A protein surface that mixes charged and nonpolar side chains poses an awkward problem for a binder. Covering the nonpolar groups releases ordered water, but covering their charged neighbors strips away water that must be replaced by suitable partners. The AraC-type arabinose-binding/dimerisation domain-containing protein offers such a surface, spread over strands and loops, and the binder here is a nanobody of 112 residues.

Target sequence: MKFYKIDQSVDVVETPVEERGRLIRHLHLAKGKEIPEHKADALVTVVCLEGKVNFTALGETVQMLPGTFLTMEPNELHSLYGVEESHVLVIQQLIY

Starting nanobody: EVQLVESGGGLVQAGGSLRLSCVASGITISGNTMAWYRQPPGNERDWVATIERYGTEYADSVKGRFTVSRDNAKNTLYLQMNSLEPEDTATYYCWDFENLIWGQGTLVTVSS

Backbone model:
Amino acid sequence: MKFYKIDQSVDVVETPVEERGRLIRHLHLAKGKEIPEHKADALVTVVCLEGKVNFTALGETVQMLPGTFLTMEPNELHSLYGVEESHVLVIQQLIY
Amino acid sequence: EVQLVESGGGLVQAGGSLRLSCVASGITISGNTMAWYRQPPGNERDWVATIERYGTEYADSVKGRFTVSRDNAKNTLYLQMNSLEPEDTATYYCWDFENLIWGQGTLVTVSS
């Protein structure tokens, strides 16, 4: 068992887990900043830890608040926009 | 100051090739997730390709024709564009996912 705490002072991104087909990123998204549209060849889970993020995929936008999460299938185009200063956890799992 | 500067754009005939460069300064891009985007005239900025530690991803419209790569010694991201089509005409931008910074863009014009 490995125990983690996010570093709220991280400038932009940290990657506490990167092993065995699992990637866990903590994203510090400043108010008004975006992660432009892209995709990944992985199962993706996105968790809003703090703030407010507009998450857009497949022509739909959801507003993520603390305690909300979503999942995506591989290769879905998506983007994020920080409505407020936000902390987001992004979990990617490679599929085989 | 952190900067991404694209170059290598220009006018090319359909079927031709170009290689774009994105030189980074103020940061080291080795191991960073980096991407290319393009903005066709009068349109939104579209994703083209991503390079990360574990591999690359491409938009369906460019797969098989474009290749993203990097040279860590030169701190430079590349986009090799082959079999160019008029629909590839756009301003091409590089993006650093780790620093959330855009380059200034380089124009590619593909004539029929």
């Amino acid at each position: 068992m490995k125990f983690y705490k996010i570093d709220q002072s991280v400038d932009v991104v940290e990657t506490p887990v990167e092993e065995r087909g699992r990637l866990i990123r903590h994203l510090h998204l400043a108010k008004g900043k975006e992660i432009p549209e892209h995709k990944a060849d992985a199962l993706v889970t996105v968790v809003c830890l703090e703030g407010k993020v507009n998450f857009t995929a497949l022509g739909e936008t959801v507003q993520m608040l603390p305690g909300t999460f979503l999942t995506m299938e591989p290769n879905e185009l998506h983007s994020l926009y920080g409505v407020e200063e936000s902390h987001v956890l992004v979990i990617q799992q490679l599929i085989y | 100051e952190v900067q991404l500067v694209e170059s290598g754009g220009g006018l090319v005939q359909a079927g031709g090739s170009l290689r774009l460069s994105c030189v980074a300064s103020g940061i080291t891009i080795s191991g960073n997730t980096m991407a290319w985007y393009r903005q066709p005239p009068g349109n939104e900025r579209d994703w083209v390709a991503t390079i990360e530690r574990y591999g690359t991803e491409y938009a369906d419209s460019v797969k098989g024709r474009f290749t993203v790569s990097r040279d860590n010694a030169k701190n430079t991201l590349y986009l090799q564009m082959n079999s160019l089509e008029p629909e590839d005409t756009a301003t091409y931008y590089c993006w650093d996912f780790e620093n959330l910074i855009w380059g200034q863009g380089t124009l590619v014009t593909v004539s029929s």

Every structure and every effect on binding described here comes from computation, not from experiment. Residues are numbered sequentially along each chain, without an antibody numbering scheme. Each mutant is compared with the parent, the best design up to that point, and edits always refer to the nanobody.

The first mutant combines R53K in CDR2 with F97M in CDR3. In the parent, R53 forms a salt bridge with the target's E18, and F97 rests against the target's I35 and H38. Predicted affinity is essentially unchanged, and the parent stays. K53 keeps the salt bridge, while M97 lies against the target's R25 and the nanobody's W95 picks up I35. A conserved charge and some repacking may explain the even result.

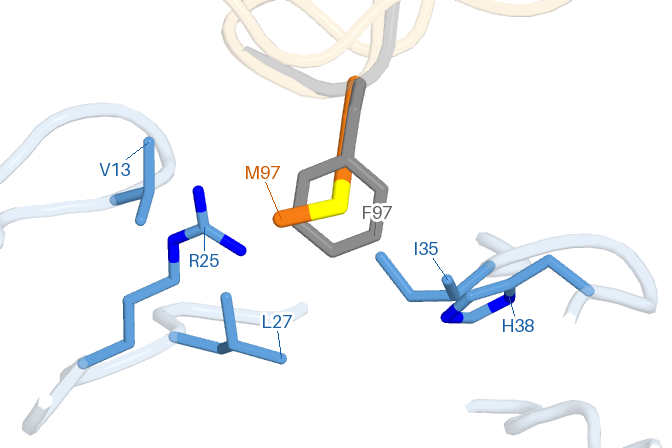
F97M is shown near target residues R25, I35 and H38, with the old side chain gray, the new one orange and the target's residues blue. In every panel, a dashed line is a polar contact in that particular model; some don't hold up in repeat predictions, and the text doesn't count them.

Y54D replaces a CDR2 tyrosine that only grazes the target's E18, and F97I accompanies it, removing the ring next to I35 and H38. The pair is predicted to impair binding and is dropped. No reliable bound arrangement emerges. An aspartate near E18 could be repelled, and a branched isoleucine could fit poorly in place of a flat ring, but the two effects cannot be separated.

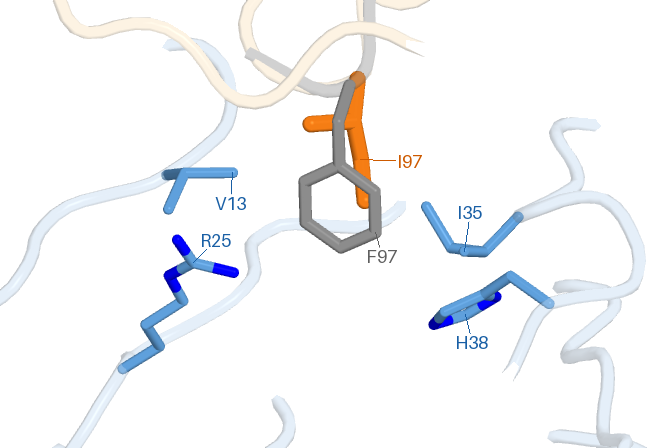
F97I is overlaid on the parent's pose, beside target residues V13, R25, I35 and H38.

Y54F removes just the hydroxyl from that same tyrosine at the edge of E18. The edit is predicted to be tolerated, without a gain that would displace the parent. F54 has no persistent contact with the target, so the hydroxyl appears to contribute little in this setting.

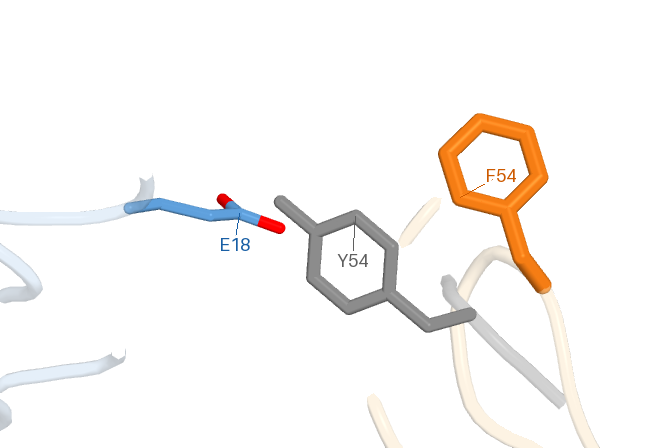
Y54F is shown with the target's E18.

The next mutant pairs T50Y, at a CDR2 position with no regular target contact, with W95L, which replaces a CDR3 tryptophan lying against the target's P36. Predicted affinity decreases, and neither edit is kept. The model cannot place this mutant with confidence. Aromatic faces suit proline rings, so losing the indole may be costly, although crowding by the larger Y50 is also possible.

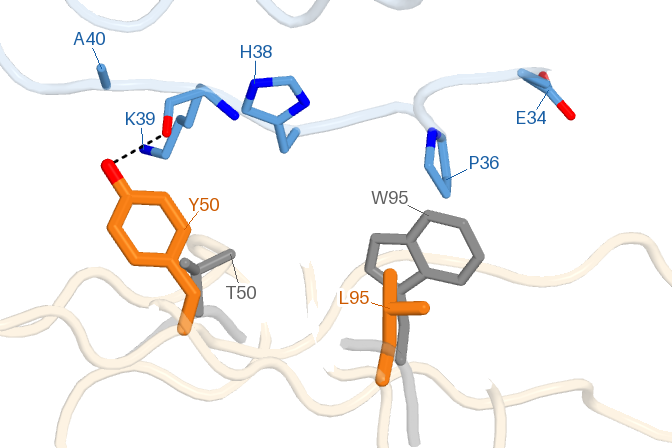
W95L and T50Y are shown with target residues E34, P36, H38, K39 and A40.

In CDR2, the nanobody's E57 sits close to the target's D41, acid beside acid. E57K reverses that charge, while W95S takes away the ring that meets P36. This mutant is predicted to bind worse and is set aside. Its bound position is uncertain. Lysine might be expected to suit D41, but any benefit could be hidden by the loss of tryptophan, now common to two weaker mutants.

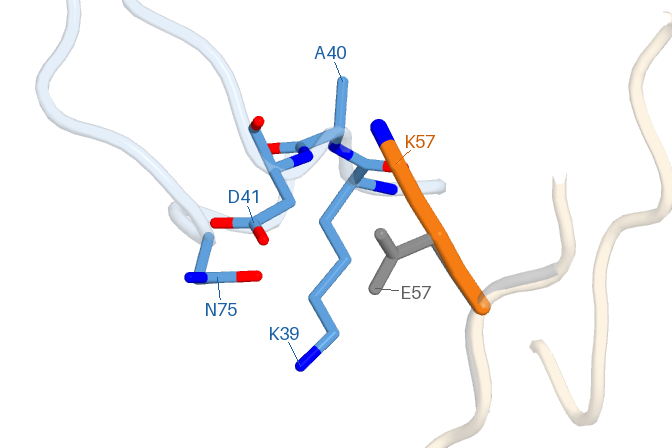
E57K is superimposed on the parent's pose, near target residues K39, A40, D41 and N75.

F97T, on its own, puts a small polar side chain where phenylalanine meets I35 and H38. It is predicted to be damaging, so F97 remains. No trustworthy complex is obtained, but threonine plausibly lacks the reach and nonpolar surface to fill this space.

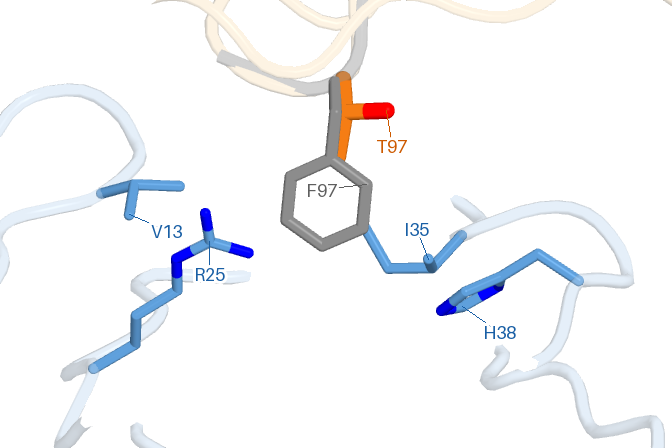
F97T is laid over the parent's pose, among target residues V13, R25, I35 and H38.

E57L exchanges the glutamate beside the target's D41 for an uncharged side chain of similar size. Predicted affinity increases greatly, and this mutant becomes the parent. L57 settles against the target's A40, and in CDR3 the nanobody's L100 gains both packing and a backbone hydrogen bond with the target's K33. The edit probably does two things at once, relieving repulsion between the acids and covering a nonpolar patch. The distant gain suggests that the whole nanobody seats better.

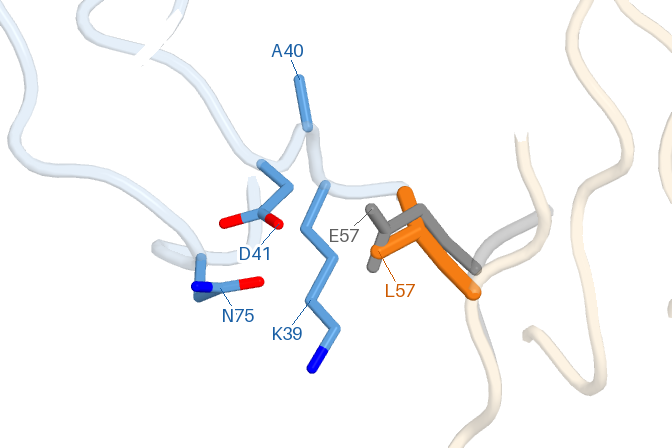
E57L is shown with target residues K39, A40, D41 and N75.

R53E reverses the charge of the arginine that lies along the target's E18 and forms a salt bridge with it. Predicted binding hardly changes, and the parent is retained. E53 now places a negative charge near E18, so the contacts alone would suggest a penalty. Water may screen this pair, leaving the original salt bridge worth little.

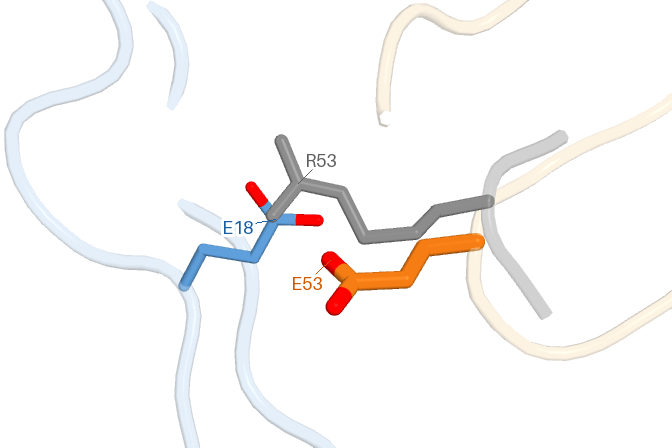
R53E is shown with the target's E18.

Y54L changes the tyrosine that skims E18, and F97Y adds a hydroxyl to the ring against I35 and H38. Together they are predicted to impair binding, and both are discarded. L54 makes only glancing contact with the target's L23, and Y97 keeps the phenylalanine's partners, but L100 loses its packing and hydrogen bond with K33. A small shift of CDR3 may be responsible, though neither edit can be singled out.

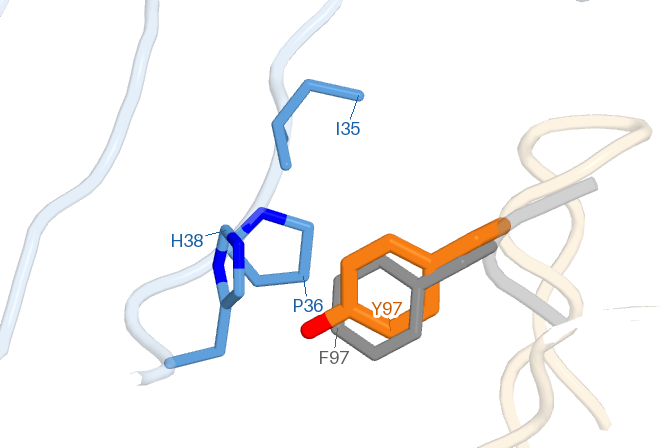
F97Y is shown beside target residues I35, P36 and H38.

G31R adds a side chain at a CDR1 position that has no lasting target contact, while R53I removes the arginine paired with E18. The mutant is predicted to bind better, and both edits pass into the new parent. R31 takes over the salt bridge with E18, which I53 only brushes. The acid may be more easily reached from CDR1, or isoleucine may suit CDR2; the gain belongs to the pair.

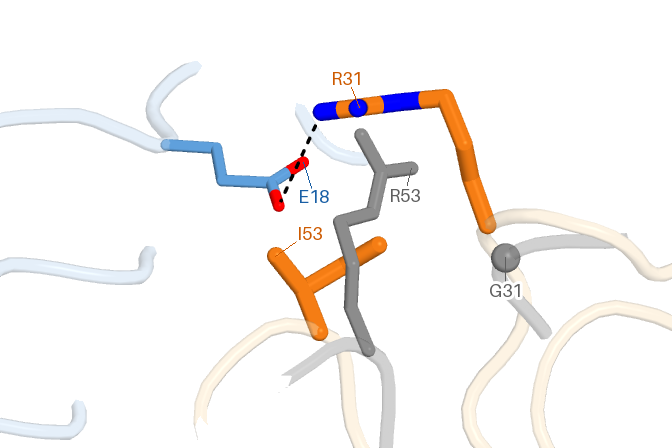
R53I and G31R are shown with the target's E18.

The nanobody's L100 nestles among the target's V12, V13, K33 and I35, with its backbone hydrogen bonded to K33. L100K introduces a positive charge there. Predicted affinity decreases sharply, and leucine stays. The model finds no convincing way to bind. A lysine would probably have to shed water among nonpolar groups while approaching the like charge of K33.

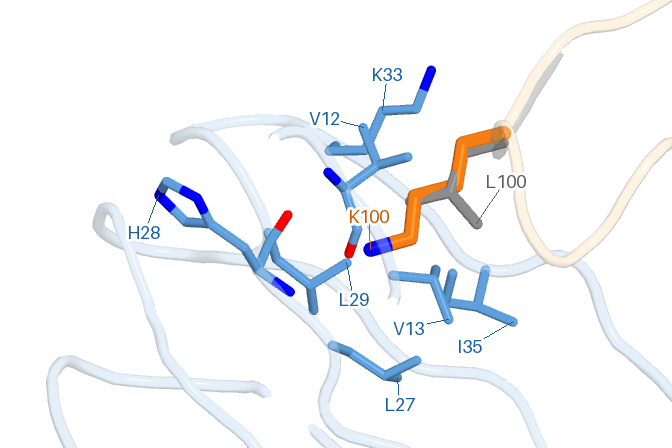
L100K is overlaid on the parent's pose, near target residues V12, V13, L29, K33 and I35.

F97Y is now made alone, at the ring that touches I35 and H38. The edit is predicted to be damaging and is not adopted. Y97 touches the same residues, so the contacts do not explain the loss. One possibility is that the hydroxyl is partly buried without a good hydrogen-bonding partner.

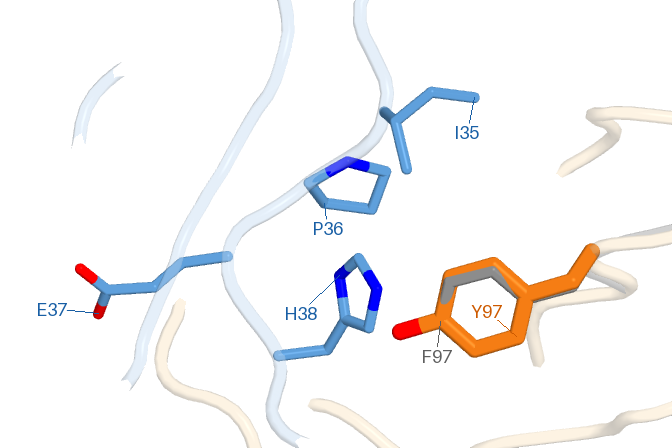
F97Y is shown with target residues I35, P36, E37 and H38.

E52W places a large aromatic side chain in CDR2, where glutamate makes only faint contact with the target's Q92. It is predicted to improve binding and joins the parent. W52 spreads over the target's L23 and L94, and the nanobody's Y54 also comes to rest on L23. The indole likely covers a leucine patch that the short, charged glutamate leaves unused.

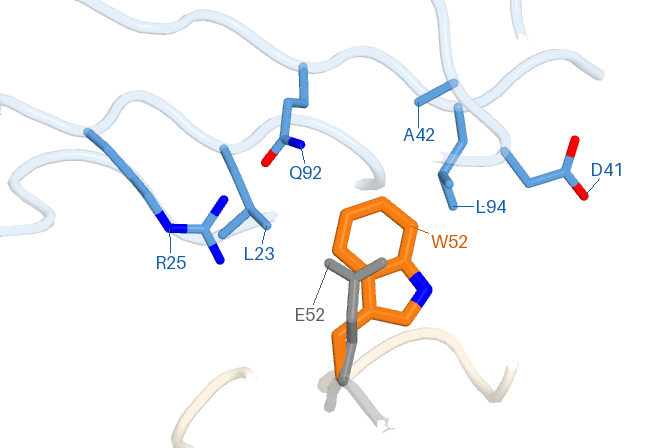
E52W is shown with target residues L23, R25, D41, A42, Q92 and L94.

Within CDR3, E98Y removes a salt bridge to the target's R25, and L100R replaces the leucine held by V12, V13, K33 and I35. This mutant is predicted to bind much worse and is rejected. It yields no dependable model of the complex. As with L100K, a positive charge at position 100 may be enough to account for the loss, so the value of the E98 salt bridge remains unresolved.

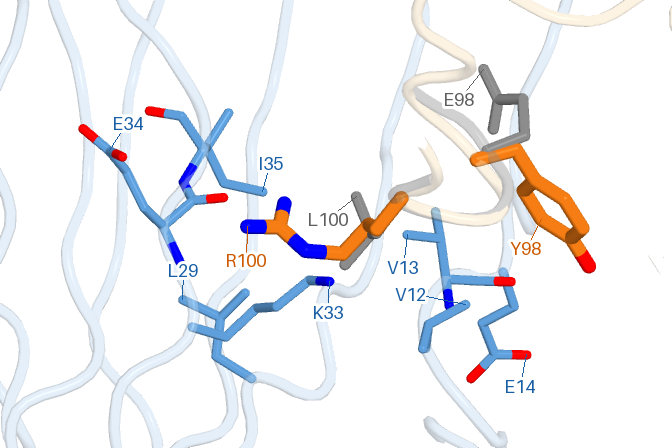
L100R and E98Y are superimposed on the parent's pose, near target residues V12, V13, E14, K33 and I35.

L57F enlarges the leucine that now touches the target's A40 and D41. Predicted affinity decreases, and the parent keeps L57. F57 reaches the target's K39 as well, W52 gains the target's A42, and Y54 trades its contact with L23 for a hydrogen bond to the backbone of the target's E19. The bulkier ring may push CDR2 out of its best fit, a cost the added contacts do not repay.

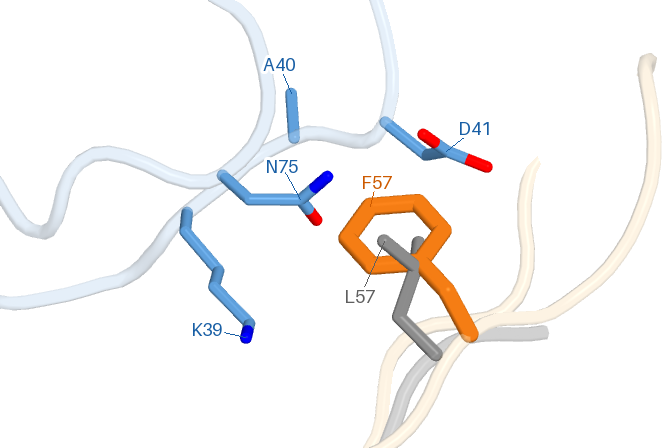
L57F is shown with target residues K39, A40, D41 and N75.

I53P alters the isoleucine that lies against E18, and L100Y puts a ring in place of the leucine among V12, V13, K33 and I35. The combination is predicted to impair binding and is not carried forward. Y100 loses V13 and the hydrogen bond to K33, but gains one to the backbone of the target's E34. P53 stays clear of the target, Y54 hydrogen bonds to E18, and W52 slips off L23. Either a proline-distorted CDR2 or an oversized residue at position 100 could be the cause.

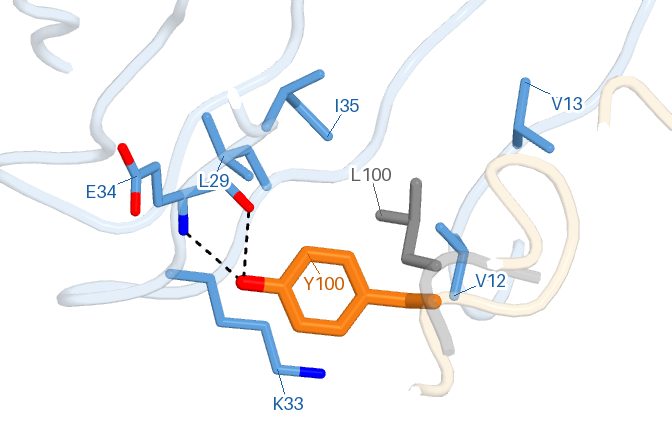
L100Y is shown with target residues V12, V13, K33, E34 and I35.

I53V shortens the side chain against E18, and N99T changes a CDR3 asparagine that lightly touches V12. Despite their modest size, the edits together are predicted to be damaging, and the parent stands. V53 contacts E18 and L23, while T99 still only grazes V12. F97 leaves H38 for V13 and R25, and E98 also meets V13 as L100 loses it. The framework residue Y37 no longer lies against the target's E37. These changes suggest a less favorable seating, which cannot be assigned to either edit.

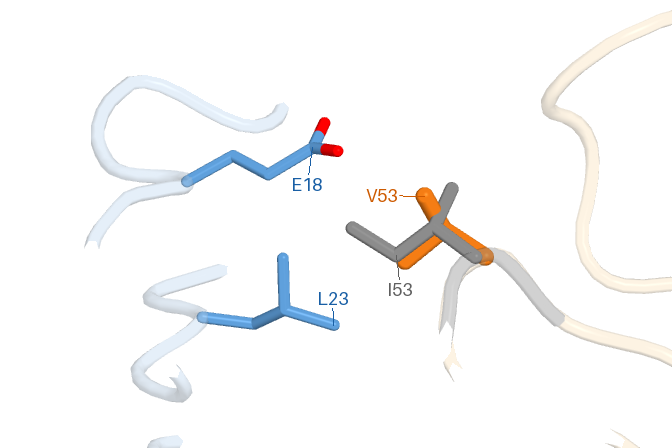
I53V is shown with target residues E18 and L23.

The best design overall carries G31R, E52W, R53I and E57L. It is predicted to bind far better than the starting nanobody, and its interface is modelled with confidence.

Final nanobody: EVQLVESGGGLVQAGGSLRLSCVASGITISRNTMAWYRQPPGNERDWVATIWIYGTLYADSVKGRFTVSRDNAKNTLYLQMNSLEPEDTATYYCWDFENLIWGQGTLVTVSS

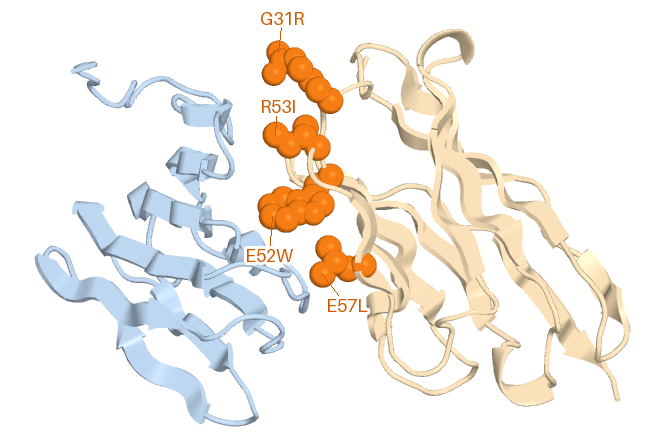
The final complex is shown with the target in pale blue, the nanobody in pale orange and the side chains that differ from the start as orange spheres.

For this target, the predictions favor well-fitted nonpolar side chains at several binder positions. In CDR2, they favor leucine at 57 against the target's A40 and D41, and tryptophan at 52, which shares the target's L23 and L94 with Y54. In CDR3, they favor leucine at 100 among V12, V13, K33 and I35, and phenylalanine at 97 against I35 and H38, although methionine is tolerated there alongside R53K. The nanobody's W95, Y37 and W102 surround the target's P36, and its W47 meets H38 and K39. Of these aromatic residues only W95 is edited, always with a second change, so the case for keeping them rests mainly on the modelled structure.

The role of polar contacts is less certain. The nanobody's T33 and E98 engage the target's R25 in both the starting and final models, but neither is tested alone. Charge at 53 seems to matter little. R31 with I53 is favored as a pair, although the R31 salt bridge to E18 is not among the final model's contacts. The predictions argue against an acid or a bulky ring at 57, a positive charge at 100, and threonine or tyrosine at 97.